# Shaping a nanobody against ADP-ribose pyrophosphatase

This site on an ADP-ribose pyrophosphatase from Bacilli mixes hydrophobic side chains, charged groups and exposed backbone. A binder must cover the oily surfaces without stranding polar atoms away from water. Every structure here is computed, and every binding outcome is inferred from those models rather than measured.

Target sequence: MANYIREIRSKVGHMPIFLNAVAGAVVNEQGQLLLQKRTDAGNWSLPGGMMEYGETFVETLQREMKEDAGLLVEPVKALHTFDQGFTTYPNGDQAQIICRFYLVKPVGGSLAEADPKETLALQYFDFDQLPPLFNQQSRDMISFVQAYLQAH

Starting nanobody: QVQLAESGGGLVQAGGSLRLSCAASGRDFDKFNMGWFRQAPGKERDFVAGINPKGDESYYADSVKGRFTITRDNYKNTLYLQMDSLKPEDTAVYYCKGVVFGPFPWVRFAVWGQGTLVTVSS

Structure prediction before any mutation:
Amino acid sequence: MANYIREIRSKVGHMPIFLNAVAGAVVNEQGQLLLQKRTDAGNWSLPGGMMEYGETFVETLQREMKEDAGLLVEPVKALHTFDQGFTTYPNGDQAQIICRFYLVKPVGGSLAEADPKETLALQYFDFDQLPPLFNQQSRDMISFVQAYLQAH
Amino acid sequence: QVQLAESGGGLVQAGGSLRLSCAASGRDFDKFNMGWFRQAPGKERDFVAGINPKGDESYYADSVKGRFTITRDNYKNTLYLQMDSLKPEDTAVYYCKGVVFGPFPWVRFAVWGQGTLVTVSS
């Protein structure tokens, strides 16, 4: 991921580029949602990350869930694809981020195996007692999880 | 573009206090999540403390909770780290980091300072 972005920026400068991301929602048997508190941001969001060149969405999902949450996962459902992630960064770089959002099921690993350089904490929360979230985008993603669980 | 410069490091006895500053130049300091990291000799760079753009929410590594306080002054474009009850294991090069996120936490713009050395003697 970092290598690809650095390389493309060296060739195109600040021009708008598309970037692809994946995120995964884990709901335990008690109906609680897994959230991650990241370093640098100090707030709670869903685990996920950027697609690397050569990966499928599922390959990205499985790699990022292992890195962020320590979990080996299988996709249960593609809940939504977010395509309105426009941003301009302080250096002038422009991007439109496409994020494919999955409900996932753990099939191995453990939260203790998460990469401590990226993750301050991992915790399951009741949907009616969520901690302060990273932003409105995180709240919207959680709403898709709740809607799916209520209909199924 | 924003550039970061740390200052305030030095030699201090165990139990002492020190205040680090990180001066930001350029625009949009008030859009940055800010943080302090440190790198002890022979070790990787570790998270110390972070603060949101408004300055009303801060968070700390367990090893410094209750001893260190992160603050920011958005009028002066400066980030601070007040370090109290210093221990020899706090000896490290301390780095200031600024991060701006898009709508997702995984795509970010980050900038680092050059570091300031803090040495805590027993």

Numbering is sequential along each chain and follows no antibody scheme. CDR1, CDR2 and CDR3 are the nanobody's binding loops. All mutations are in the nanobody, whose starting sequence is the first running best.

## 1. F104E and V107Y

In CDR3, Phe104 touches target Ile97, Cys99 and Gln137, while Val107 touches target Leu19, Met50, Tyr89 and Ile97. How do F104E and V107Y affect binding?

Prediction: The mutant probably underperforms the running best and is dropped. Glu104 hydrogen-bonds to target Gln137, and Tyr107 additionally reaches target Ile5 and Ala95. Placing a carboxylate in hydrophobic surroundings may outweigh these gains, though neither mutation is isolated.

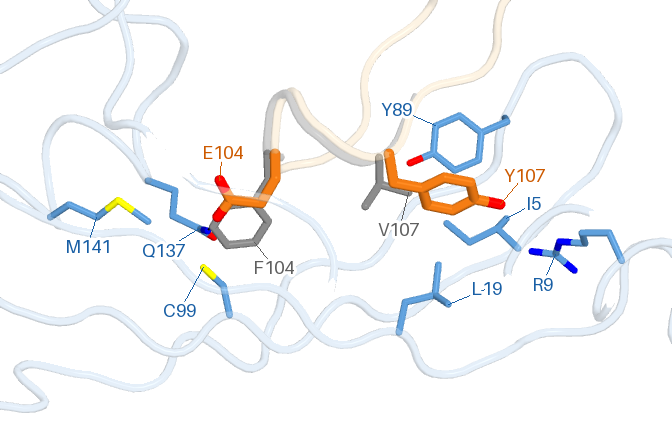
V107Y and F104E near target Leu19, Tyr89 and Gln137, with old side chains gray, new ones orange and target residues blue. These views use one predicted model apiece and draw its polar contacts as dashes; the text follows the consensus of the predictions, so the two can differ.

## 2. F32L, N33D, R108H and F109Y

In CDR1, Phe32 rests on target Pro90, and Asn33 grazes target Asp40 and Ala41. In CDR3, Arg108 pairs with target Asp40, and Phe109 covers target Tyr89 through Asn91. Does the binder attach better after F32L, N33D, R108H and F109Y?

Prediction: No, it is expected to attach less well, so the running best stays. Tyr109 keeps the old contacts, but Leu32 leaves the proline and His108 lacks the salt bridge. Either loss could contribute.

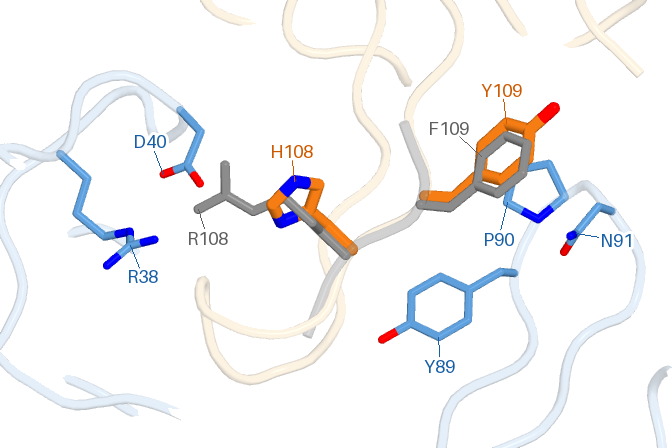
F109Y and R108H near target Arg38, Asp40, Tyr89 and Pro90.

## 3. W106F and R108K

Trp106 in CDR3 occupies a target pocket including Ala21, Ala23, Gly48, Gly49 and Met50. Binder Arg108 pairs with target Asp40 near the like-charged Arg38. Do W106F and R108K disrupt association?

Prediction: No, modelled association is promoted, and both carry forward. Phe106 stays in the pocket, giving up target Met50 and a hydrogen bond to the Gly48 backbone. Lys108 keeps the salt bridge, and binder Phe104 gains target Phe82. The smaller ring may seat the loop better, but either mutation could be responsible.

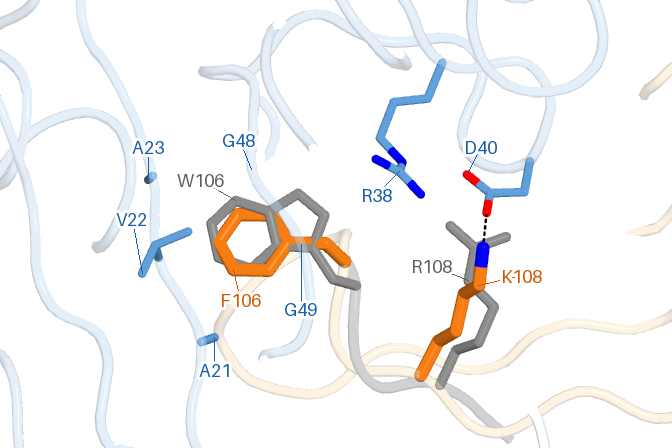
W106F and R108K near target Ala21, Asp40 and Gly48.

## 4. F106H

Binder Phe106 lies against target Ala21, Ala23, Gly48, Gly49 and Cys99. Is the F106H mutant a poorer binder than the running best?

Prediction: Yes, it is computed to be poorer and is discarded. His106 hydrogen-bonds to the backbone of target Leu46 but loses the alanines and cysteine, suggesting that this pocket prefers a nonpolar ring.

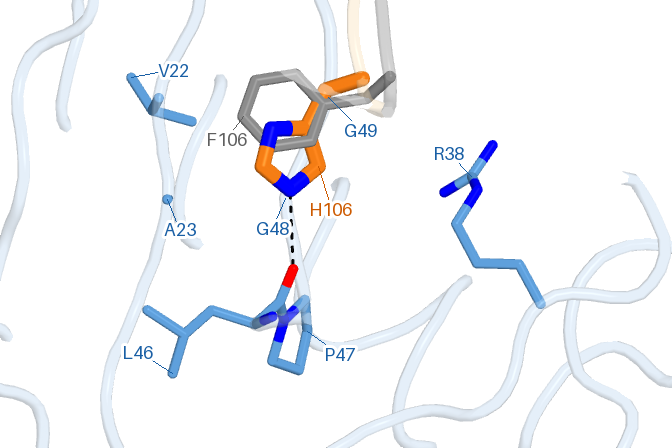
F106H near target Leu46, Pro47, Gly48 and Gly49.

## 5. F101H

Phe101 in CDR3 touches target Asp40, Ala41 and Phe134. Suppose F101H were present: would the nanobody become a poorer binder?

Prediction: No, it is expected to be a better one, and F101H is kept. His101 preserves these contacts and hydrogen-bonds to the Asp40 backbone, while binder Asn33 gains a bond to the backbone of target Ala41. A polar ring plausibly helps here because it adds bonding without sacrificing packing.

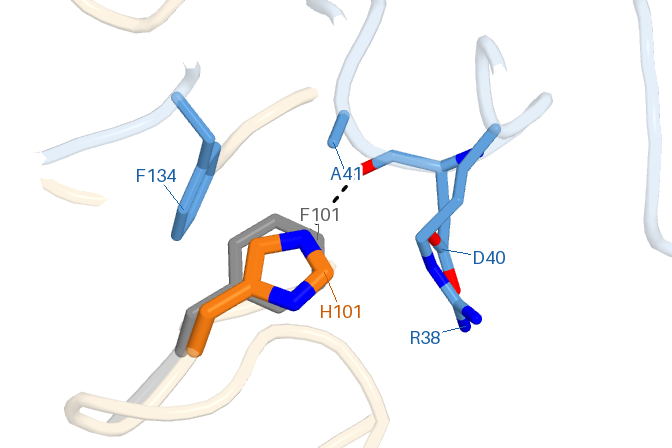
F101H near target Asp40, Ala41 and Phe134.

## 6. D28K, Y59R, H101F and G102F

Asp28 in CDR1 touches target Pro90. Tyr59 in CDR2 and His101 in CDR3 hydrogen-bond to the target loop around Asp40, and binder Gly102 grazes target Thr87 and Tyr89. Is binding better after D28K, Y59R, H101F and G102F, or not?

Prediction: Computed binding is far worse, and the mutant is dropped. No reliable bound arrangement emerges. Lost hydrogen bonds or crowding at position 102 are possible causes.

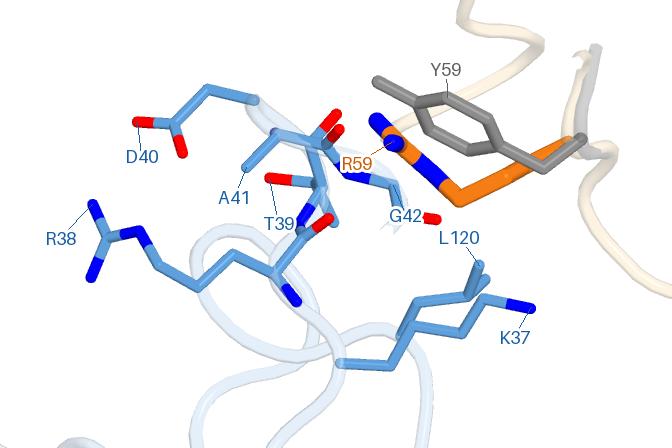
Y59R laid onto the earlier design's pose, near target Lys37, Thr39 and Gly42.

## 7. E57D and A110D

Neither Glu57 in CDR2 nor Ala110 in CDR3 touches the target consistently. How does a mutant with E57D and A110D compare with the running best?

Prediction: It probably matches the running best, which stays. Asp57 only brushes target Gly42 and Asn43, and Asp110 makes no lasting contact. Their peripheral location may explain the tie, despite some contacts lost in CDR1.

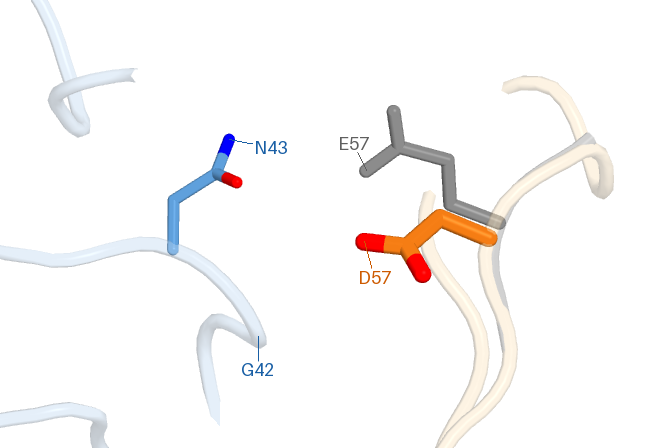
E57D near target Gly42 and Asn43.

## 8. F109K

Phe109 in CDR3 leans on target Tyr89 and Asn91. Could you say whether the binder attaches better after F109K?

Prediction: No, it is expected to attach far less well, so Phe109 stays. The mutant cannot be placed with confidence. A flexible, charged chain is probably a poor substitute for a flat ring against this loop.

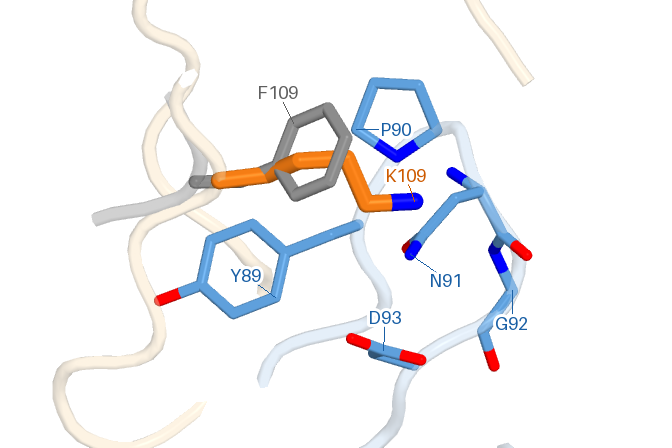
F109K laid onto the earlier design's pose, near target Tyr89, Asn91 and Asp93.

## 9. D28G, F32Y, E57D and A110D

Binder Asp28 and Phe32 touch target Pro90, while binder Glu57 and Ala110 have no stable partners. Do D28G, F32Y, E57D and A110D disrupt association?

Prediction: No, modelled association improves, and all four carry forward. Tyr32 stays on the proline, Gly28 leaves it, and binder Gln1 reaches target Pro90 and Asn91. Since E57D with A110D made little difference before, the CDR1 mutations probably matter, though their shares are unknown.

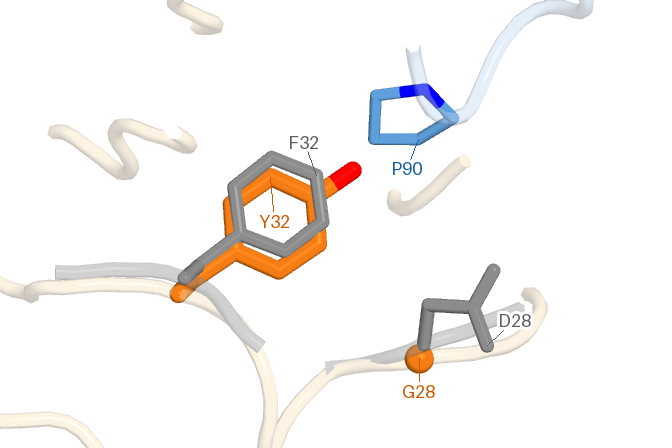
F32Y and D28G with target Pro90.

## 10. Y32F, P105I, F106V and F109P

Binder Tyr32 and Phe109 meet the target's Pro90 loop. In CDR3, Pro105 touches target Arg38, Ser45 and Phe134, and Phe106 fills its pocket. Is the mutant with Y32F, P105I, F106V and F109P a poorer binder?

Prediction: Yes, it is computed to be far poorer and is rejected. Its position on the target is uncertain. Removing aromatic rings while relocating a proline could spoil both the packing and the shape of CDR3.

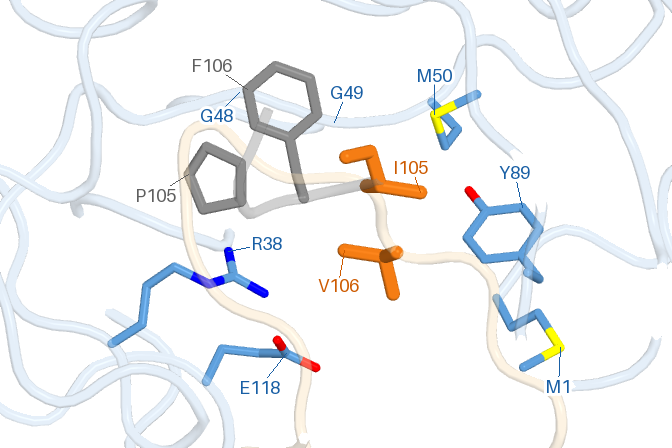
F106V and P105I laid onto the earlier design's pose, near target Arg38, Gly49 and Met50.

## 11. N33E and V99R

Asn33 in CDR1 hydrogen-bonds to the backbone of target Asp40 and Ala41, and Val99 in CDR3 touches that aspartate. Suppose N33E and V99R were present: would binding suffer?

Prediction: Yes, it is expected to suffer greatly, and neither is kept. The model settles on no dependable complex. Longer, charged side chains may not fit so close to this loop.

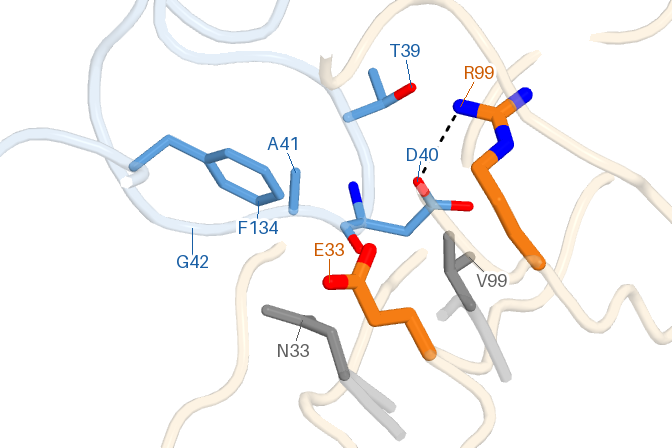
N33E and V99R near target Asp40, Ala41 and Gly42.

## 12. K108Y

Lys108 in CDR3 forms a salt bridge with target Asp40 but sits near the target's positive Arg38. Is binding better after K108Y, or not?

Prediction: Yes, computed binding is better, and K108Y is kept. Tyr108 lies against target Ile5, Leu19, Tyr89 and Asp93, hydrogen-bonding to Arg9 and Asp93. Reaching this patch and relieving charge repulsion probably outweigh the lost salt bridge.

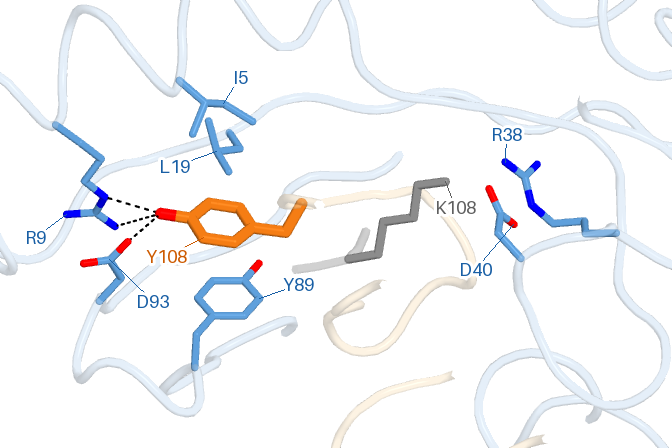
K108Y with target Ile5, Arg9, Leu19, Asp40 and Asp93.

## 13. G102D

Gly102 in CDR3 only skims target Thr87, Tyr89 and Phe134. How does G102D affect the binder?

Prediction: It probably underperforms the running best by a wide margin, so glycine stays. Asp102 meets target Ile97, while binder Asn33 loses its hold on target Asp40 and Ala41. Burying a charge or restricting the backbone may be responsible.

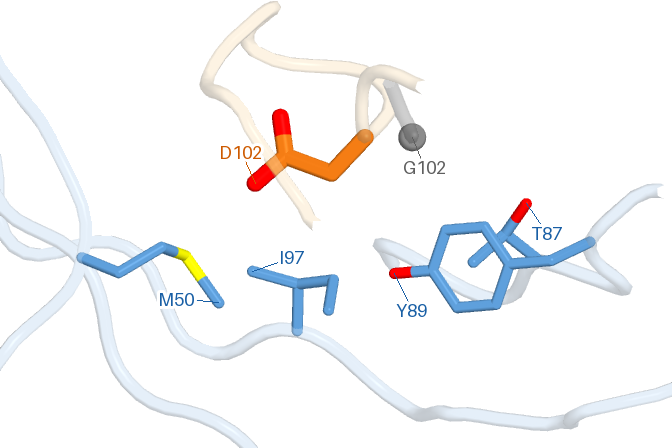
G102D near target Thr87, Tyr89 and Ile97.

## 14. D56S and Y108G

Asp56 in CDR2 has no lasting target contact, while binder Tyr108 engages the patch around target Leu19 and Asp93. Does the binder attach better after D56S and Y108G?

Prediction: No, it is expected to attach far less well, and both are dropped. Ser56 remains unengaged, and Gly108 merely grazes target Tyr89. Losing the tyrosine is the likelier cause, although this mutant does not isolate it.

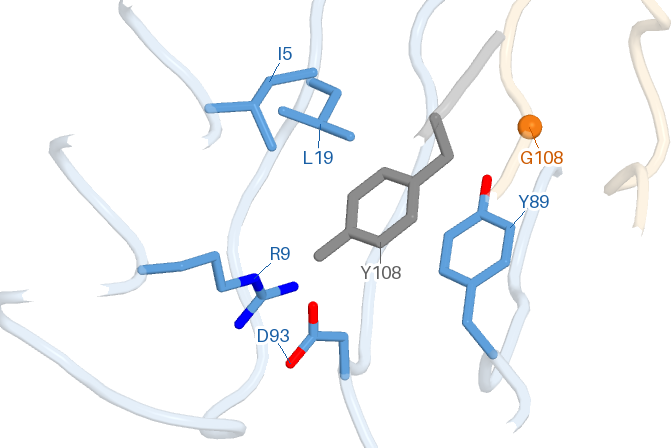
Y108G near target Arg9, Leu19, Tyr89 and Asp93.

## 15. F106L

Binder Phe106 contacts target Ala21, Val22, Gly48, Gly49 and Met50. Does F106L disrupt association?

Prediction: Yes, modelled association is severely disrupted, so Phe106 stays. Leu106 loses target Val22 and Gly48, and binder Phe104 loses target Ile97. Hydrophobicity alone seems insufficient, perhaps because a flat ring lies better against glycine backbone.

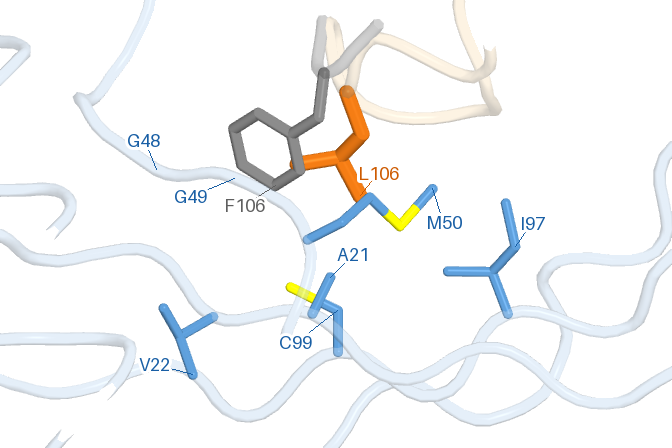
F106L near target Ala21, Val22, Gly48 and Met50.

## What this target wants

The overall best is mutant 12, predicted to bind far better than the start. Relative to that sequence, it carries D28G, F32Y, E57D, F101H, W106F, R108Y and A110D.

Final nanobody: QVQLAESGGGLVQAGGSLRLSCAASGRGFDKYNMGWFRQAPGKERDFVAGINPKGDDSYYADSVKGRFTITRDNYKNTLYLQMDSLKPEDTAVYYCKGVVHGPFPFVYFDVWGQGTLVTVSS

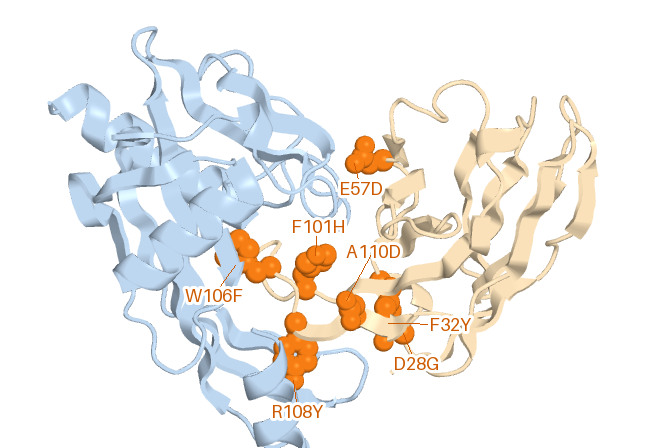
The final complex, with the target pale blue, the binder pale orange and side chains that differ from the start as orange spheres.

The predictions favor an interface carried by an aromatic CDR3. Phe104 sits against target Phe82 and Ile97, Phe106 fills the glycine-lined pocket, and Phe109 meets target Asn91. Polar rings are favored where they both pack and hydrogen-bond, as His101 does at target Asp40 and Ala41, and Tyr108 does around target Leu19, Arg9 and Asp93. Binder Asn33 and Tyr59 add hydrogen bonds to the target's backbone.

The predictions also favor keeping binder Gly102 and avoiding histidine or leucine at 106 and lysine at 109. Less certainly, because the evidence comes from combined mutations, they argue against charges at 33, 99 and 104 and against removing the side chain at 108.